Student: The target is a Uma2 family endonuclease from an unclassified Microcoleus.

Target sequence: MPYSANLKFRCVRPDSTVDFDRDVKVPNYARSGIQEVWLWDLEENCLEVYRQPTINGYTSIQKFERGQQISPLAFPDFVVSIDLILG

Starting nanobody, numbered sequentially: QVQLVESGGGSVQAGGSLRLSCAASGQTYRILAYGWFRQAPGKEREGVAALYSTIGYPYYADSVKGRFTVSLDNAKNTVYLQMNSLKPEDTALYYCAATTSGFSLNINPGDFDYWGQGTQVTVSA

The predicted pose of the binder on its target:
């Protein structure tokens, strides 16, 4: 099955007892075979990058901070500065 | 809450140019991406261009590549669509859209939470 999306980008600000993006959406993306998720955590002001989806979730979770760069898997020549995202 | 107001539509002869503006107000610091969509009478709304401003990536539909340019003036919270070499087929009601929650890099209208009321573009032969 071909994957259906290149990158899911989400902005999260947990303001309840349930982190809906991390507890529900991200696991569902992994089960659906979404190859890469970028989560901007407004509380910690960092970017979490999820890769390698399985039925049990993503097996690669990396945190990126200011001064770092990353490219989406689907667009390896497009380099994004973490500073741009975090502002 | 985010409010979007489009302007700059009008009538122009084929080959002409127009610049659409979309002024954002309210909680504009939360905007992750902007989109331009259009709808002609009797047709489905279609994506035209997007600016995924949080990652600095512009997207264009094949039908407008090389003719349209999307840009953002952060100081004014205004996104622009510069439309050059206009064709009668570009005649449509043009909508500005924005998302504060997330996006995919494939210009999906379901990703956009806020919508303007639209501005008409009419291109005569």
């Amino acid at each position: 099955m071909p994957y259906s999306a290149n990158l899911k980008f989400r902005c999260v600000r947990p303001d309840s007892t349930v982190d809906f993006d991390r507890d529900v959406k991200v696991p569902n993306y992994a089960r659906s075979g979404i190859q890469e998720v970028w989560l901007w955590d407004l509380e910690e002001n960092c970017l979490e990058v999820y890769r390698q989806p399985t039925i049990n979730g993503y097996t690669s979770i990396q945190k990126f901070e200011r001064g770092q760069q990353i490219s989406p898997l689907a667009f390896p020549d497009f380099v994004v500065s973490i500073d741009l995202i975090l502002g | 809450q985010v409010q979007l107001v489009e302007s700059g539509g009008g009538s122009v002869q084929a080959g002409g140019s127009l610049r659409l503006s979309c002024a954002a107000s309210g909680q504009t610091y939360r905007i992750l991406a902007y989109g331009w969509f259009r709808q002609a009478p009797g047709k489905e709304r279609e994506g035209v261009a997007a600016l995924y401003s949080t990652i600095g990536y512009p997207y264009y539909a094949d039908s407008v590549k090389g003719r349209f340019t999307v840009s953002l003036d952060n100081a004014k919270n205004t996104v622009y669509l510069q439309m050059n070499s206009l064709k009668p087929e570009d005649t449509a009601l043009y909508y500005c859209a924005a998302t504060t929650s997330g996006f995919s890099l494939n210009i999906n209208p379901g990703d956009f939470d806020y919508w303007g009321q639209g501005t008409q573009v009419t291109v005569s032969a």

Every structure here is predicted, and every outcome is inferred from those predictions rather than measured.

What does T54I/G56F in the binder's CDR2 do?

Tutor: It is predicted to be harmful, so the starting design remains the parent. T54 only grazes the target, whereas I54 packs against target F9, W40 and I85, and F56 settles on target L84. However, binder L32 loses its contact with target C11, and binder I55 loses target F9. The added bulk may displace these neighbours, though neither replacement can be blamed alone.

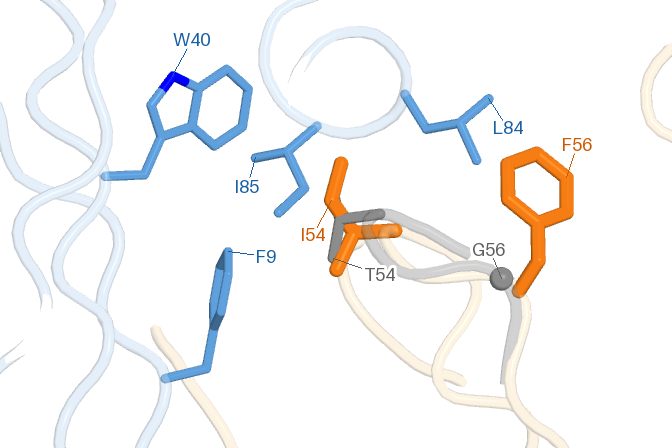
T54I/G56F beside target F9, W40, L84 and I85, with old side chains gray, new ones orange and target residues blue. Throughout, dashed lines are the polar contacts of just the one model drawn; only those that persist from model to model count as bonds in the text.

Student: What about R30F/S53R, in CDR1 and CDR2?

Tutor: The predicted effect is negative. F30 exchanges an approach to the like-charged target R13 for packing on target L42, and R53 brushes target L84 where serine had no steady partner. Meanwhile, binder I55 loses target F78. Any relief from charge repulsion appears too small to pay for the pair.

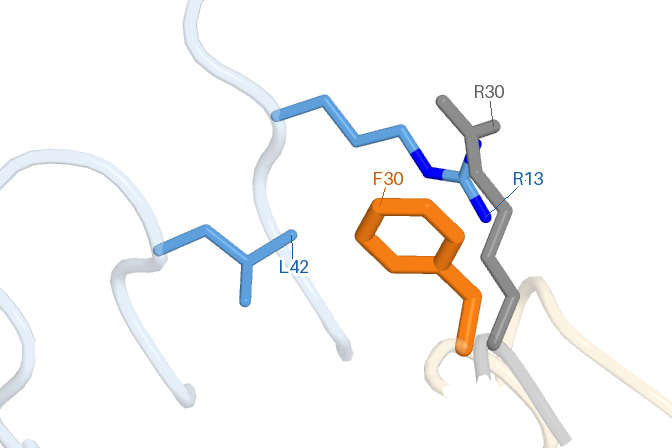
R30F with target R13 and L42.

Student: How does I55Y/L105F, in CDR2 and CDR3, fare?

Tutor: It is predicted to be very damaging, with no reliable placement on the target. In the parent, I55 sits among target F9, W38, F78, V80 and I85, while L105 rests on target L7 and F75. Aromatic rings may be too large for one or both of these hydrophobic sites.

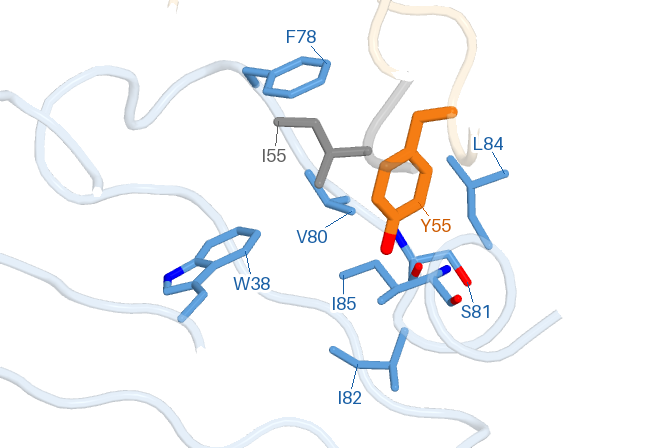
I55Y overlaid on the parent's pose, among target residues including W38, F78, V80 and I85.

Student: And S101E in CDR3?

Tutor: This design is predicted to bind more tightly and becomes the parent. E101 keeps the backbone hydrogen bond with target C11, although serine's hydrogen bond to target R10 is gone. The contacts alone do not explain the gain, but a negative side chain plausibly suits the neighbourhood of the positive R10.

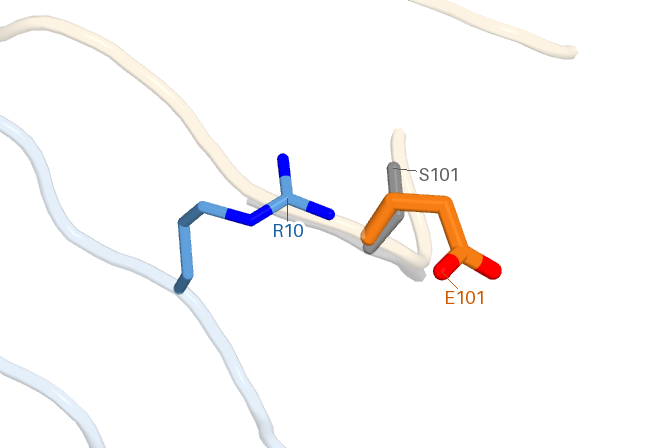
S101E with target R10.

Student: With E101 in place, what does Y57R in CDR2 do?

Tutor: It is predicted to destabilize the complex greatly. Tyrosine lies against target F78, and arginine reaches both F75 and F78, so lost contact is not the explanation. One possibility is that a charged group gives up favorable interactions with water when it lies on this nonpolar patch.

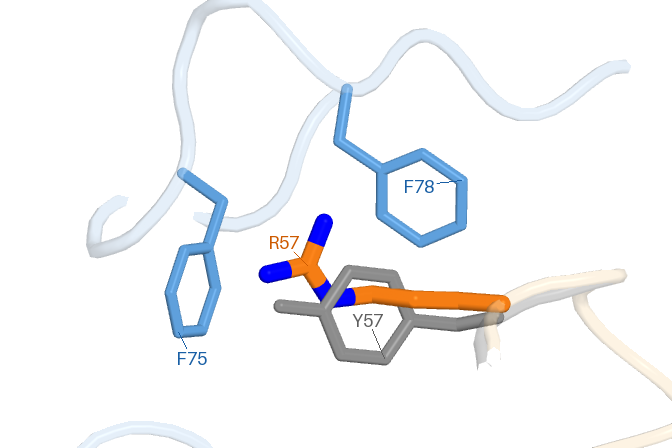
Y57R with target F75 and F78.

Student: What happens with G102L in CDR3?

Tutor: The predicted effect is strongly negative, and the binding pose becomes uncertain. G102 only skims target F9 and R10, but its neighbours, binder E101 and F103, both hydrogen-bond to the backbone of that target strand. A side chain as bulky as leucine may pry the two backbones apart.

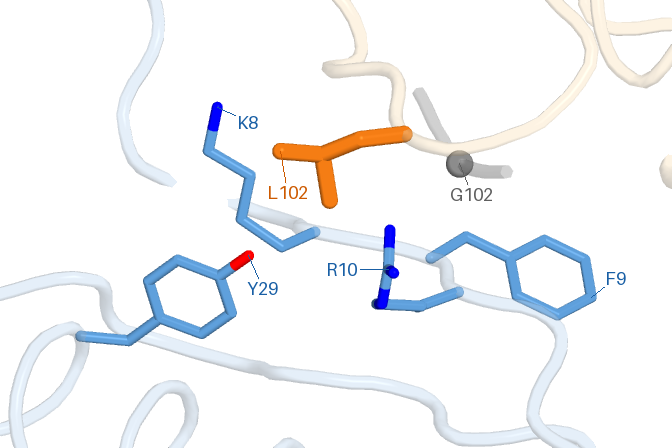
G102L with target K8, F9, R10 and Y29.

Student: How about L32D in CDR1?

Tutor: That is predicted to be very harmful. Leucine packs against target F9, C11 and W40, whereas aspartate hardly reaches F9, C11 and R13. Binder Y29 and R30 find new contacts, but I55 loses target F9 and E101 loses its backbone bond with target C11. A charge at this hydrophobic spot seems to disturb all three loops.

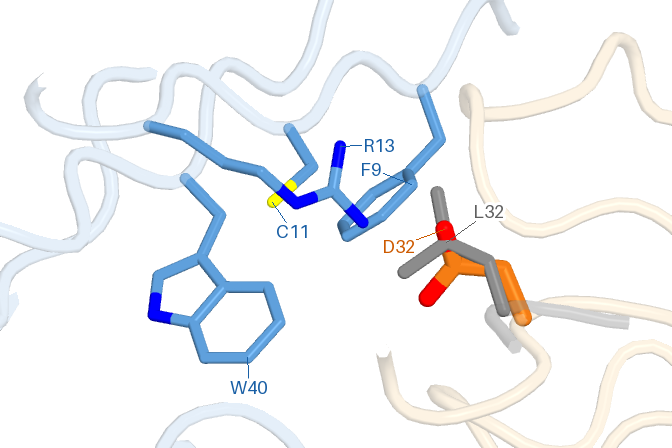
L32D with target F9, C11, R13 and W40.

Student: What does R30Y in the same loop do?

Tutor: The design is predicted to bind more weakly. Tyrosine preserves both the backbone hydrogen bond and the packing that arginine makes with target R13 in this parent, and it removes the pairing of like charges. The contacts therefore leave the loss unexplained. Removing an apparent repulsion does not guarantee a gain.

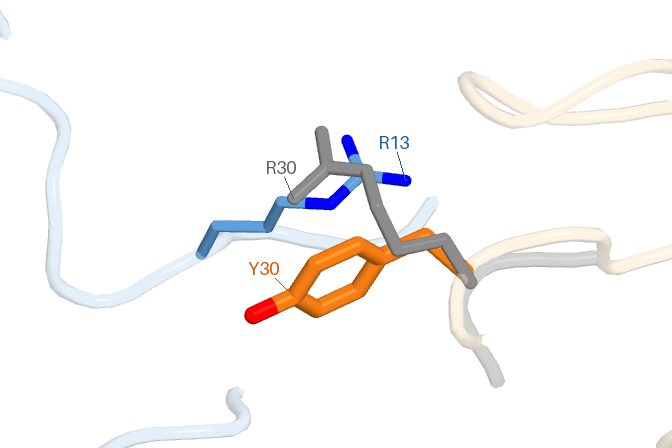
R30Y with target R13.

Student: And G56I/L105F, in CDR2 and CDR3?

Tutor: The pair is predicted to be severely damaging, leaving no dependable pose. Isoleucine adds a branched side chain where glycine just grazes target F78 and L84, and phenylalanine enlarges the residue resting on target L7 and F75. Either could cause crowding. L105F also appears in I55Y/L105F, but neither design isolates it.

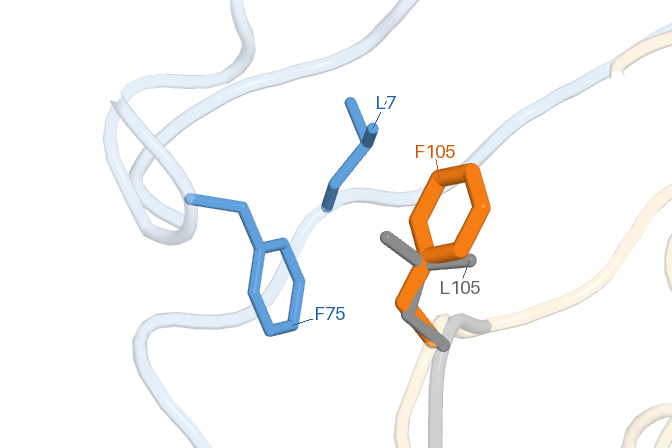
L105F with target L7 and F75.

Student: What comes of I55W/F103M, in those same loops?

Tutor: Much weaker binding is predicted, and the binder cannot be placed with confidence. Tryptophan may overfill the hollow around target W38 and V80 that isoleucine occupies. Methionine could in principle keep F103's backbone bond with target F9, but it lacks the ring that packs there. Their separate costs are unknown.

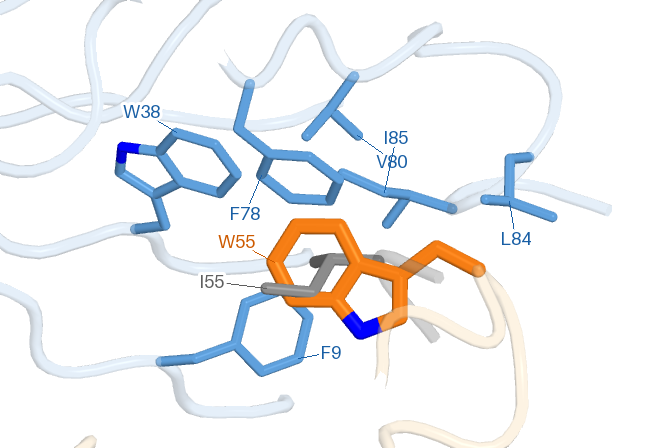
I55W overlaid on the parent's pose, with target F9, W38, F78, V80, L84 and I85.

Student: How does R30T/L105K, in CDR1 and CDR3, compare with the parent?

Tutor: It is predicted to destabilize the complex markedly, with no trustworthy pose to inspect. Lysine brings a charge to where leucine meets target L7 and F75, which is probably a poor match. Threonine also shortens a side chain that lies against target R13, so both replacements may contribute.

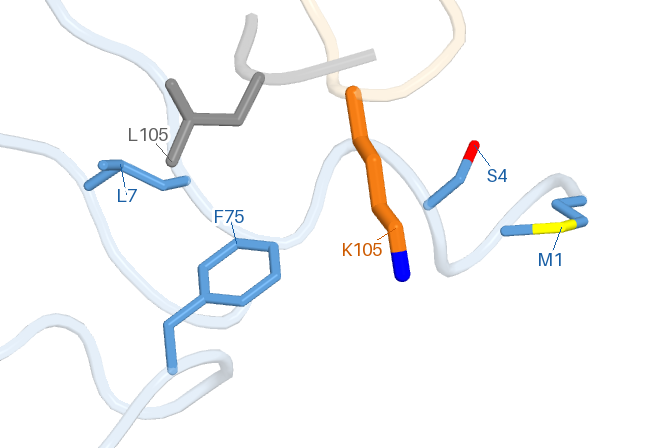
L105K overlaid on the parent's pose, with target M1, S4, L7 and F75.

Student: What about G102S/F103R, side by side in CDR3?

Tutor: The predicted effect is very negative, and no clear binding mode emerges. Serine adds a small polar group near target R10, while arginine replaces the ring lying on target F9 with a flexible, charged chain. The second is the more drastic chemical change, but this design alone cannot separate them.

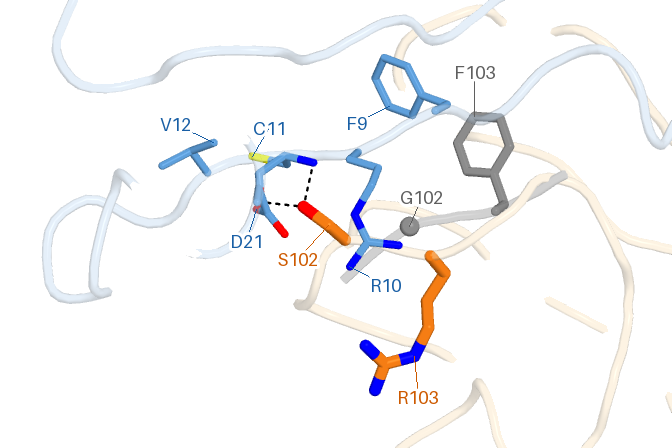
G102S/F103R with target F9, R10, C11, V12 and D21.

Student: And L32V/T100D, in CDR1 and CDR3?

Tutor: Together they are predicted to be highly damaging, and the pose is unresolved. Valine may be too short to cover target F9, C11 and W40 as leucine does. T100 makes a backbone hydrogen bond with target R13, and although aspartate might seem a natural partner for arginine, any such attraction does not rescue the pair.

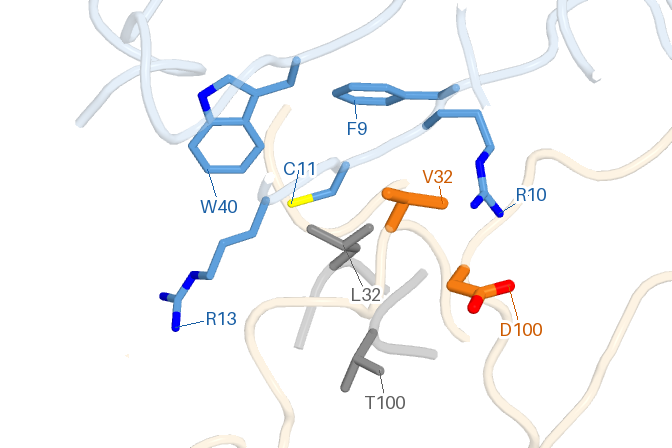
L32V/T100D with target F9, R10, C11, R13 and W40.

Student: What does G56P do in CDR2?

Tutor: It is predicted to be very harmful, with no convincing placement of the binder. Glycine makes only glancing contact with target F78 and L84, so its value probably lies in its small size or backbone freedom. Proline adds bulk and restricts the backbone immediately beside the well-packed binder I55.

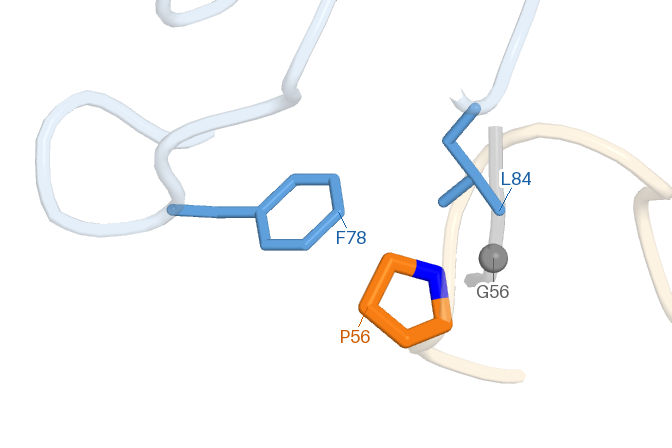
G56P with target F78 and L84.

Student: How does Y57L/G102S, in CDR2 and CDR3, fare?

Tutor: It is predicted to be advantageous, and both replacements join E101 in the parent. Leucine keeps tyrosine's packing on target F78. Serine packs against and hydrogen-bonds to target R10, which glycine only skimmed. Elsewhere, binder Y59 meets target F75 and binder D111 forms a salt bridge with target K8. The credit cannot be divided, but serine evidently can fit at 102, which points to F103R as the likelier problem in G102S/F103R.

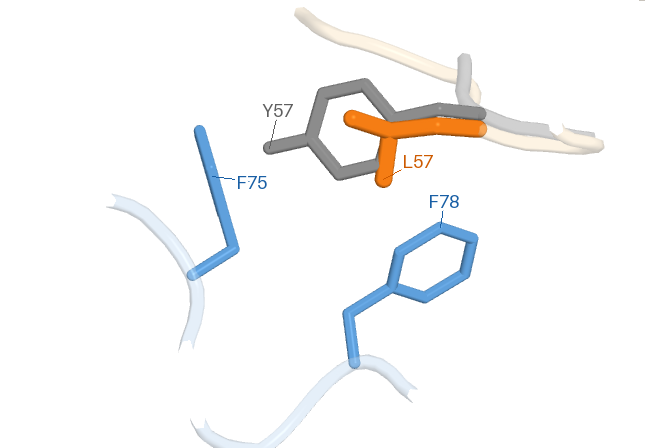
Y57L with target F75 and F78.

Student: What about R30K/T54I, in CDR1 and CDR2?

Tutor: The pair is predicted to stabilize the complex, and this design becomes the parent. I54 adds target I85 to threonine's packing on F9 and W40. K30 leaves target R13 and lightly touches W40 and L84. Binder Y29 now lies against target R13 and L42, and binder T100 gains a hydrogen bond to R13. T54I was part of a loss alongside G56F, but both its partner and the parent differ here, so its own effect remains uncertain.

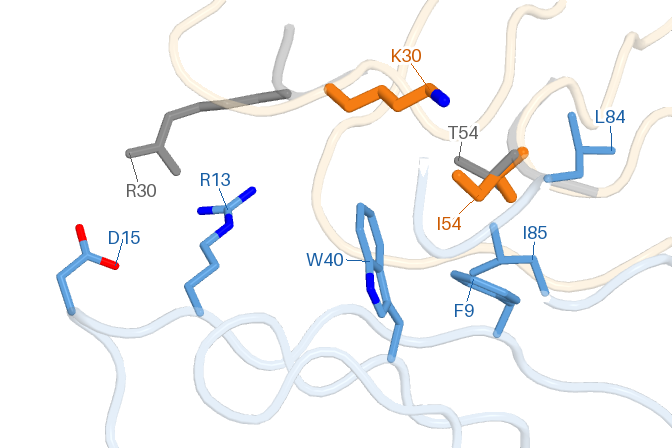
R30K/T54I with target F9, R13, D15, W40, L84 and I85.

Student: What happens with I55L/L57V in CDR2?

Tutor: Weaker binding is predicted, so the parent stays. L55 still meets target F9, W38 and I85 but loses V80. L57 covers target F75 and F78 in this parent, whereas the shorter valine only brushes F78. Both replacements remain hydrophobic, which suggests that shape and reach matter here as well.

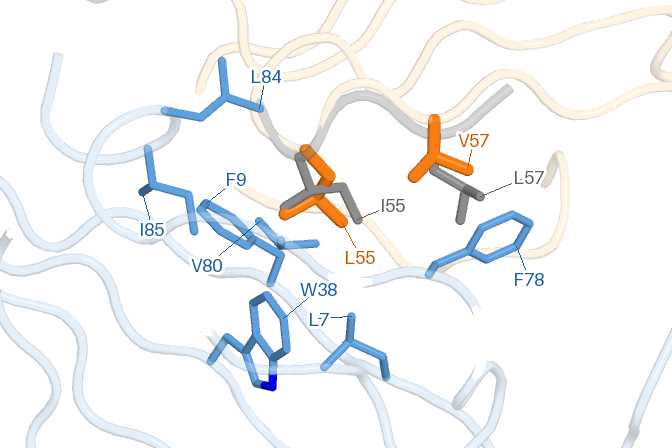
I55L/L57V among target residues including F9, W38, F78, V80 and I85.

Student: And I54A/Y59M, also in CDR2?

Tutor: This is predicted to be tolerated, with essentially no change, and it is not carried forward. Alanine retains target F9 but gives up W40 and I85. Methionine packs on target F75, where Y59 has no steady contact in this parent. Binder K30 also settles on target W40, and I55 on target F78, so the gains may offset the losses.

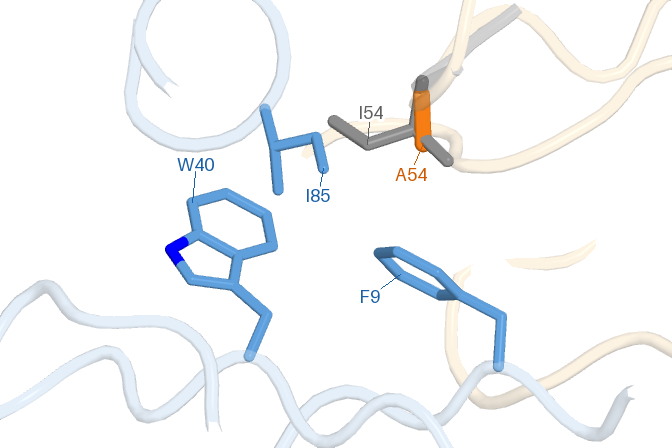
I54A with target F9, W40 and I85.

Student: What does D111T in CDR3 do?

Tutor: The predicted effect is negative, and aspartate stays. D111 forms a salt bridge with target K8, while the neutral threonine has no lasting contact with the target. Because this replacement comes alone, it supports the inference that the charge pair contributes to the interface.

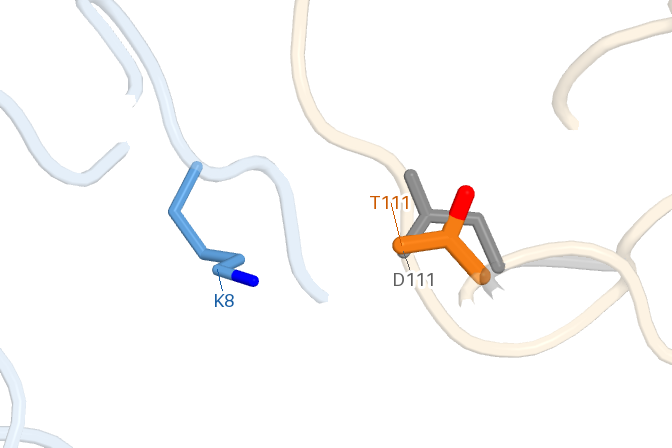
D111T with target K8.

Student: Which design is best overall?

Tutor: The one carrying R30K/T54I/Y57L/S101E/G102S. It is predicted to bind much more tightly than the starting nanobody, and its interface is modelled with confidence. In that model, E101 forms salt bridges with target R10 and K25, consistent with the idea that a negative charge suits this spot.

Its sequence: QVQLVESGGGSVQAGGSLRLSCAASGQTYKILAYGWFRQAPGKEREGVAALYSIIGLPYYADSVKGRFTVSLDNAKNTVYLQMNSLKPEDTALYYCAATTESFSLNINPGDFDYWGQGTQVTVSA

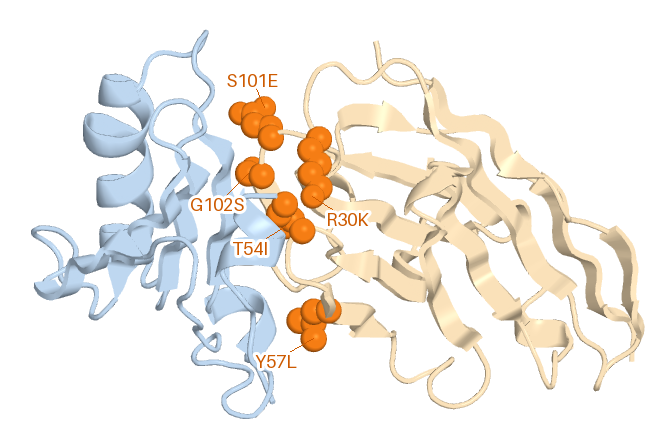
The whole final complex, with the target pale blue, the binder pale orange and side chains that differ from the start as orange spheres.

Student: So what does this target want from a binder?

Tutor: The predictions favor closely fitted aliphatic side chains on its hydrophobic face. Binder L32 covers target F9, C11 and W40, and I55 fits among target F9, W38, V80 and I85. Binder L57 lies on target F75 and F78, and L105 on target L7 and F75. I54 extends this packing, though its position appears more forgiving.

They also favor a CDR3 paired with the target's strand, through the backbones of E101 and F103, with the ring of F103 against target F9. Around it, acidic and small polar side chains meet the target's positive residues: E101 with R10 and K25, S102 with R10, S104 and D111 with K8, and T100 with R13.

The predictions argue against aspartate at binder position 32, arginine at 57, tyrosine at 30, proline at 56, leucine at 102 and losing the acid at 111. With less certainty, since the evidence comes from paired replacements, they also disfavor aromatic rings at 55 or 105, bulk in place of G56, and positive charge at 103 or 105.